Student: The target is adenylate kinase from a Pseudomonadota bacterium: MNKNIHIILLGPPGCGKGTQAQKLIREFGFVQLSTGDMLRAAISKGTEIGMQAKSIIDKGELVSDEIVIGIVRDRIFSTECECGYMLDGFPRTLVQAEKLDQILSDRNQKIDVVLRLCFS

The starting nanobody, numbered sequentially along its chain, is: QVQLQESGGGLVEAGGSLRLSCLGSGLTSSLTEMGWFRQAPGKEREFVASIDNNGDETNYADSVKGRFTISRDNAKNTVYLQMSSLKPEDTAVYYCAGLTMTGVMVWGQGTQVTVSS

Tutor: Every structure and outcome here is computed, and none is measured.

Student: Is it correct to say that A97Y outperforms the starting design in binding the target?

Tutor: No, it is predicted to underperform badly. The binder's A97, in CDR3, only grazes target L94, and tyrosine leaves no reliable bound model. The ring may be too large for this spot.

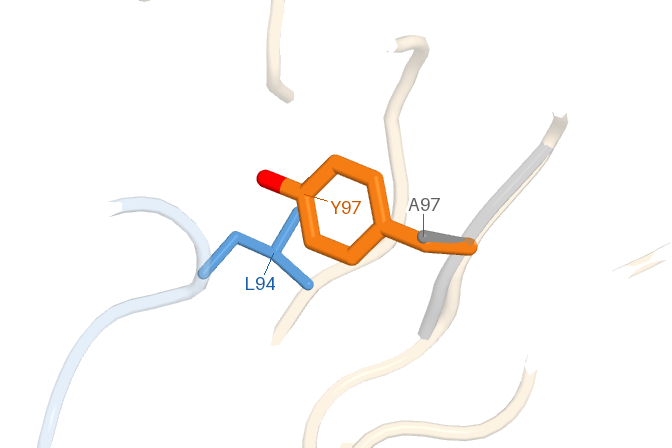
A97Y, overlaid on the earlier pose, is shown near target L94, with the old side chain gray, the new one orange and target residues blue. These views use one predicted model apiece and draw its polar contacts as dashes; the discussion ignores those that don't recur across predictions.

Student: What is the expected outcome of E33D+S50K?

Tutor: Probably much weaker binding, with no convincing pose. The binder's E33, in CDR1, rests against target L94 and hydrogen-bonds to its backbone, while S50, in CDR2, just brushes that leucine. Aspartate may fall short of the bond, or lysine may put a charge against a greasy surface.

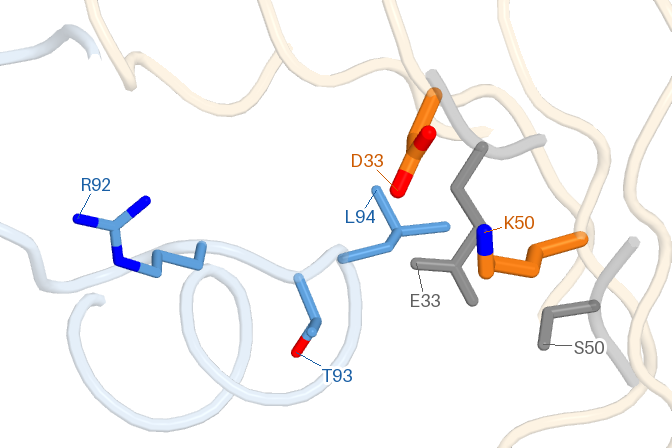
E33D+S50K is shown with target R92, T93 and L94.

Student: Does S50L+A97E+V104I leave the target bound more firmly?

Tutor: No, far less firmly, by prediction. Binder S50 and A97 lightly touch target L94, and V104, in CDR3, skims target L10 and V114. No dependable complex emerges. Crowding or a new charge beside L94 could be responsible, but the effects can't be separated.

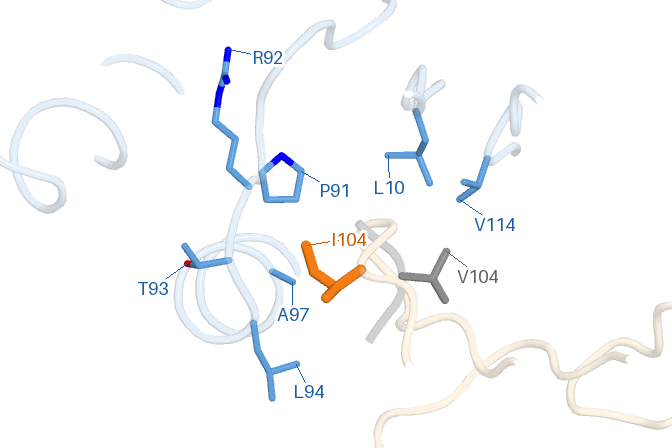
V104I is shown with target residues including L10 and V114.

Student: Does T102D beat the starting design?

Tutor: Yes, it is predicted to bind better, and it becomes the baseline. Threonine at this CDR3 position leans on target L10. Aspartate instead lies against target V114 and R116, forming a salt bridge with the arginine. That charge pairing is the likely gain.

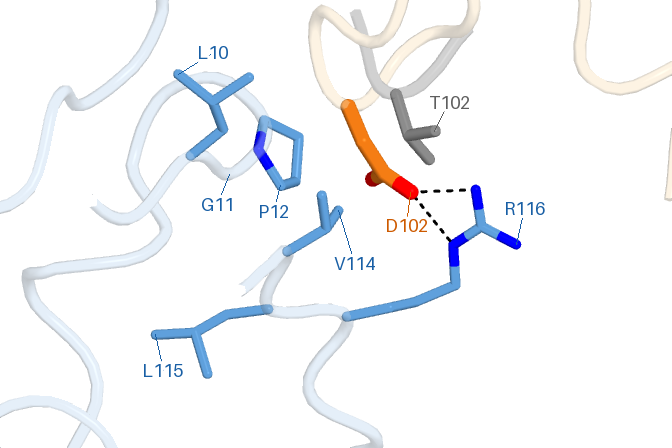
T102D is shown with target residues including L10, V114 and R116.

Student: What should we expect from A97Y+L99H?

Tutor: Probably a large loss of binding, as no credible pose appears. Binder L99, in CDR3, sits against the target's R92, T93 and L94, where a more polar histidine might fit poorly. But A97Y already fails alone, so we learn little about histidine.

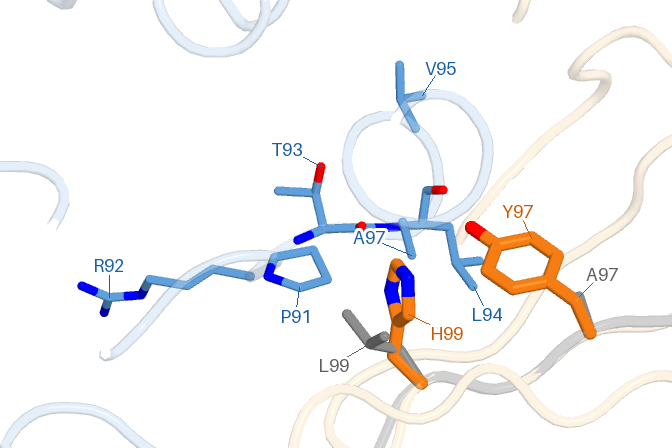
A97Y+L99H is overlaid on the earlier pose near target R92, T93 and L94.

Student: I'm curious whether G98I+G103L+M105R holds the target more firmly than the baseline.

Tutor: No, the predicted hold is far weaker, and the pose is unresolved. In the baseline's CDR3, G98 grazes target L94, G103 grazes target L10 and P91, and M105 lies against target L94, A97 and E98. Replacing two glycines with bulky residues may strain the loop, and arginine adds charge at a mostly nonpolar contact.

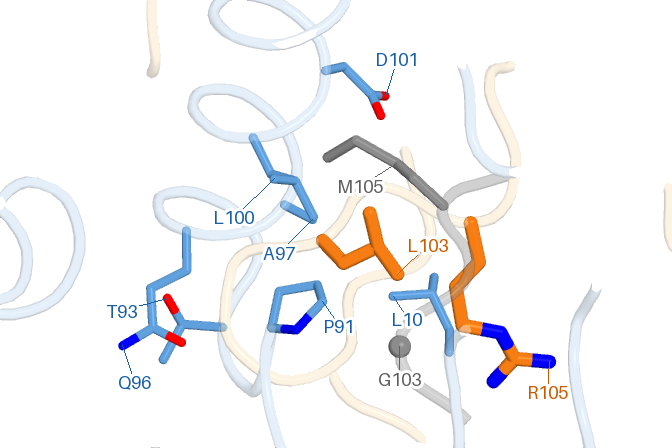
G103L and M105R are overlaid on the earlier pose near target L10, P91, A97 and D101.

Student: Is it correct that G103A+V104R outperforms the baseline?

Tutor: Correct, it is predicted to, and both mutations carry forward. Where glycine hardly reaches the target, alanine nestles against its I8, L10 and P91. Arginine makes less contact with target V114 than valine does. Elsewhere, binder R45 gains packing with target E98, and binder L99 loses target R92. The new methyl filling a hydrophobic hollow is a plausible explanation, though this pair doesn't isolate it.

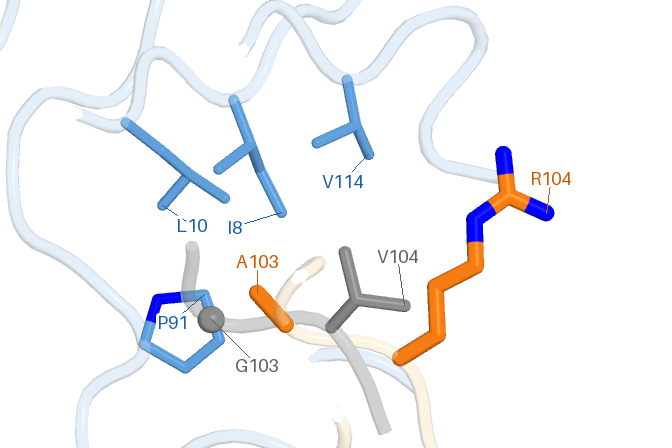
G103A+V104R is shown with target I8, L10, P91 and V114.

Student: What is the expected outcome of A103S+R104W?

Tutor: Probably diminished binding. Serine hydrogen-bonds to the backbone of target P91 and stays against it, but gives up alanine's contacts with I8 and L10. Tryptophan covers target V114 better than arginine does. Those additions apparently don't make up for the lost nonpolar contact or the lost charge.

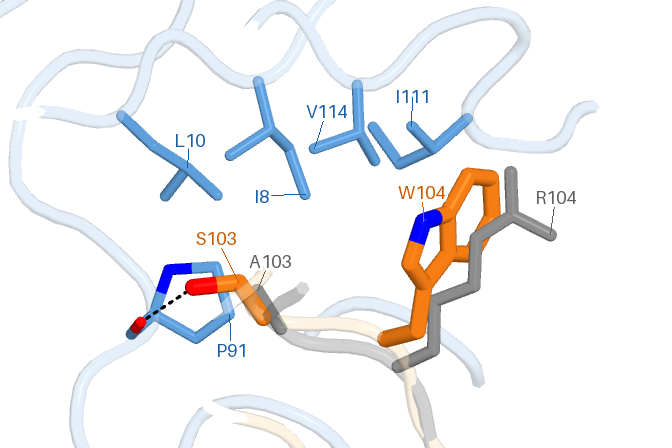
A103S+R104W is shown with target I8, L10, P91, I111 and V114.

Student: Would L99W+M101Y+M105W grip more firmly?

Tutor: No, far less firmly in the prediction, with no trustworthy pose. Binder L99 contacts target T93 and L94, M101 in CDR3 skims target L10 and R116, and M105 meets the helix bearing target L94, A97 and E98. Three aromatic side chains may overfill this space.

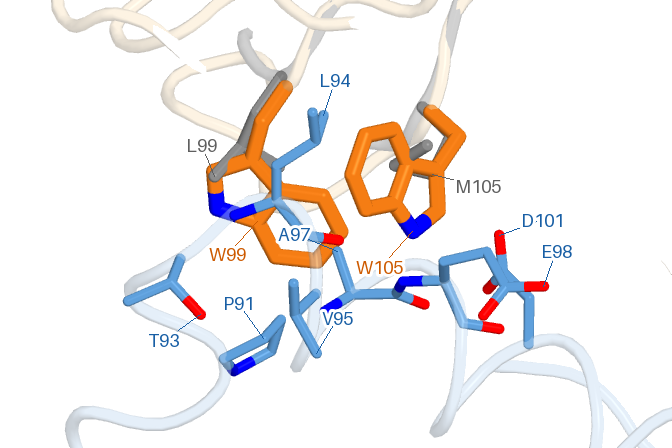
L99W and M105W are overlaid on the earlier pose near target T93, L94, A97 and E98.

Student: Does N53L+M101R+M105A outperform the baseline?

Tutor: Yes, predicted binding improves, and all three join the baseline. Position 53, in CDR2, has no lasting target contact either way. The backbone of binder R101 now hydrogen-bonds to target R116. Alanine at 105 gives up methionine's packing and only brushes target L94, A97 and D101.

Meanwhile, binder R104 gains a salt bridge to target D101, binder A97 settles on target L94, and binder D102 on target V114. A smaller residue at 105 may let the loop seat better, but no single mutation can claim the credit.

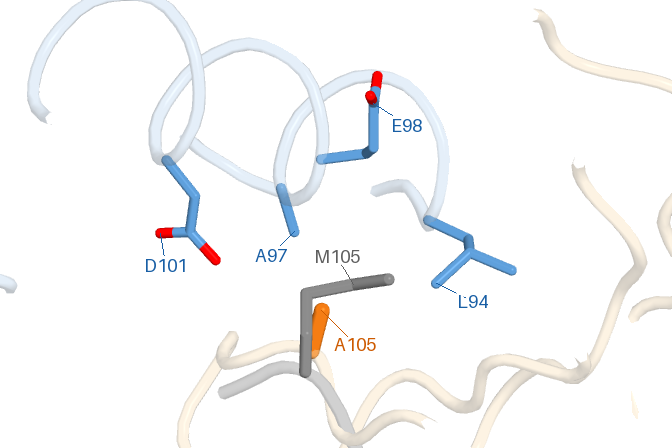
M105A is shown with target L94, A97, E98 and D101.

Student: What do you expect of E33H+R101W+A105Y?

Tutor: Probably sharply reduced binding, with no reliable model of the complex. The mutations alter both binder residues that make backbone hydrogen bonds, E33 with target L94 and R101 with target R116, and put bulk back at 105 beside the target helix. Any of these could be the cause.

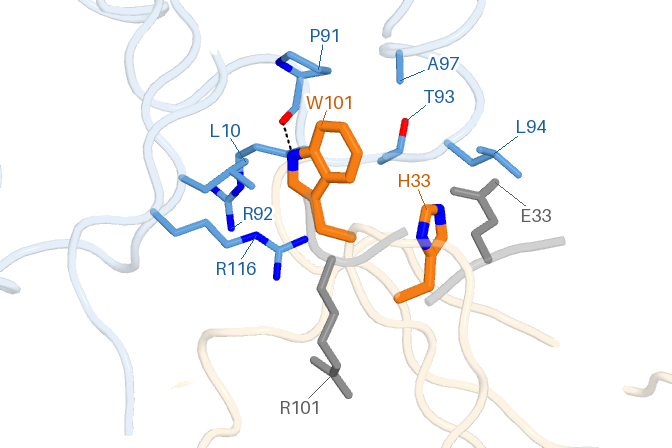
E33H and R101W are shown with target residues including L94 and R116.

Student: Is the target bound more firmly with L99F+D102G?

Tutor: No, much less firmly, as modelled. Phenylalanine extends leucine's contacts with target T93 and L94 to target P91, R92 and A97. Glycine, however, loses the salt bridge to target R116 and only skims L10 and V114. The pose shifts, parting binder A103 from target I8 and binder R104 from target D101. Broader packing seems a poor trade for two charge pairs.

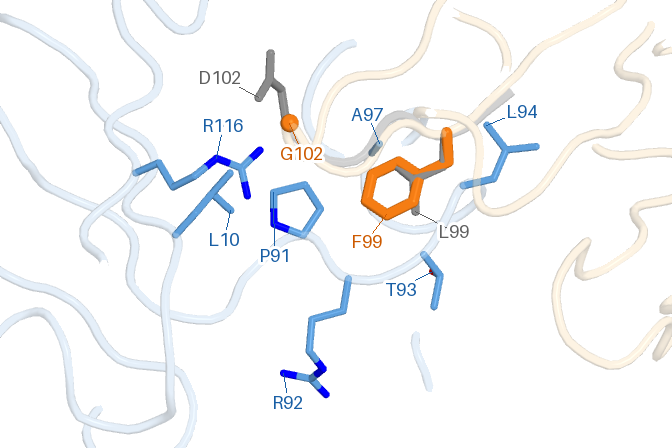
L99F+D102G is shown with target residues including P91, T93, L94 and R116.

Student: Is it correct to say that R101Y+R104L beats the baseline?

Tutor: No, it is predicted to underperform. Tyrosine keeps the hydrogen bond to target R116, which uses the binder's backbone. Leucine lies against target I111 and V114, as R104 does in the baseline, but cannot pair with target D101. That missing salt bridge is the likelier cost.

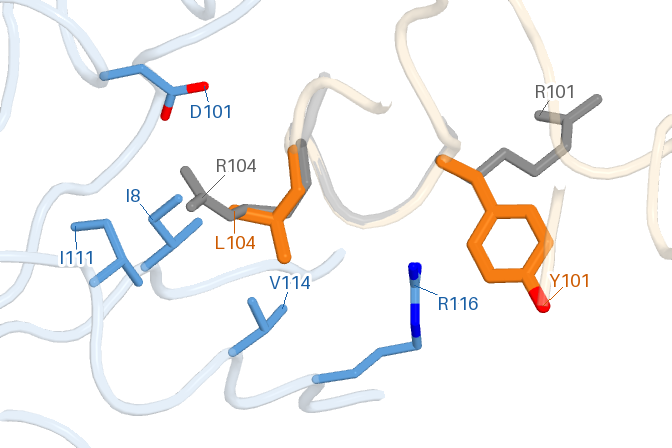
R101Y+R104L is shown with target residues including D101, I111, V114 and R116.

Student: What is the expected outcome of A105R?

Tutor: Probably greatly diminished binding. Unlike alanine, arginine presses on target L94, A97 and D101, and forms salt bridges with target E98 and D101. Binder E33 and A103 also gain contacts. Yet binder R101 loses its bond to target R116, D102 leaves target V114, and R45 loses packing with target E98. The long side chain may win local contacts by unseating its neighbours.

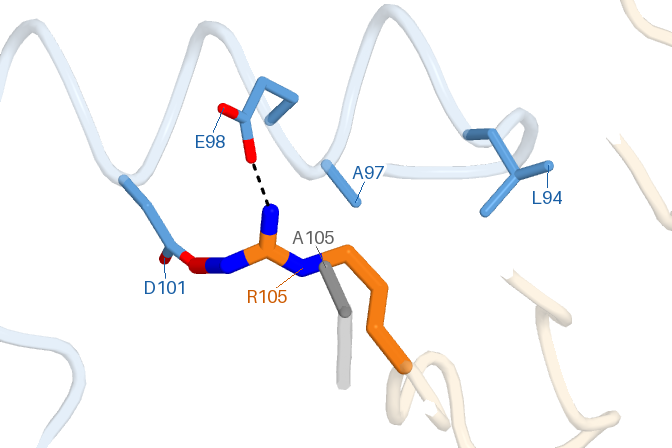
A105R is shown with target L94, A97, E98 and D101.

Student: I'm curious whether A103G gives a firmer hold.

Tutor: No, the computed hold is far weaker. Alanine fits against target I8 and P91, whereas glycine only grazes the area. Binder D102 picks up target L10, but the bond from binder R101 to target R116 and the bridge from binder R104 to target D101 both vanish. One methyl group appears to steady this whole stretch of CDR3.

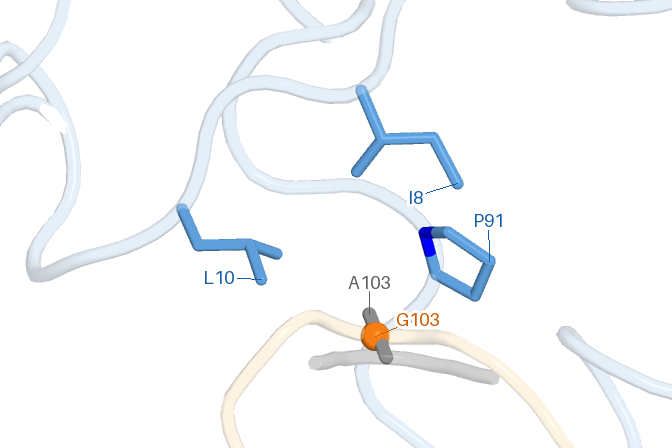
A103G is shown with target I8, L10 and P91.

Student: Does A97I+A103L outperform the baseline?

Tutor: No, it is predicted to fall far short. Isoleucine keeps the contact with target L94, and leucine adds target L10 to I8 and P91. Binder F37 gains target V95, but R45 loses packing with target E98, and R104 loses its bridge to target D101. Binder R101 loses its hydrogen bond and sits near the like-charged target R116. The extra bulk probably displaces the loop.

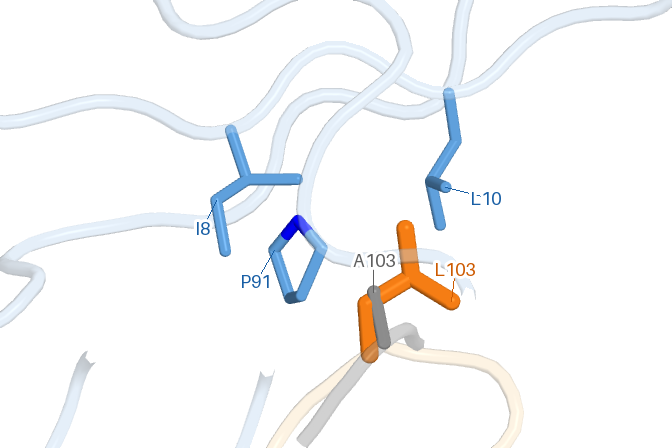
A103L is shown with target I8, L10 and P91.

Student: Which candidate is best overall?

Tutor: The one carrying N53L+M101R+T102D+G103A+V104R+M105A. It is predicted to bind far better than the start, with moderate confidence in its modelled interface.

Its sequence is: QVQLQESGGGLVEAGGSLRLSCLGSGLTSSLTEMGWFRQAPGKEREFVASIDLNGDETNYADSVKGRFTISRDNAKNTVYLQMSSLKPEDTAVYYCAGLTRDARAVWGQGTQVTVSS

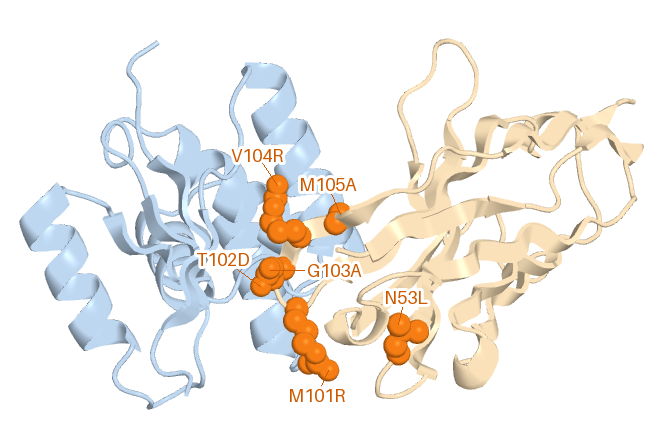
The final complex shows the target in pale blue and the binder in pale orange, with side chains that differ from the start as orange spheres.

Student: So what does this target want from a binder?

Tutor: The predictions favor keeping the contacts around the target's L94–E98 helix. Binder E33 bonds to the L94 backbone, and A97 and L99 lie against that leucine. From the framework, F37 covers target L94 and E98, F47 meets V95, W107 meets E98, and R45 pairs with E98's charge, though no candidate varies these four.

In CDR3, they favor aspartate at 102 for target R116, and arginine at 104 to pair with target D101 while lying along I111 and V114. Binder 101 contributes through its backbone. Position 103 does best with alanine against target I8 and P91, and small residues are favored at 97 and 105.

They disfavor bulk at those three alanines, glycine at 103, and losing either CDR3 salt bridge. Extra contacts tend not to help when they come at the cost of the ones holding the loop in place.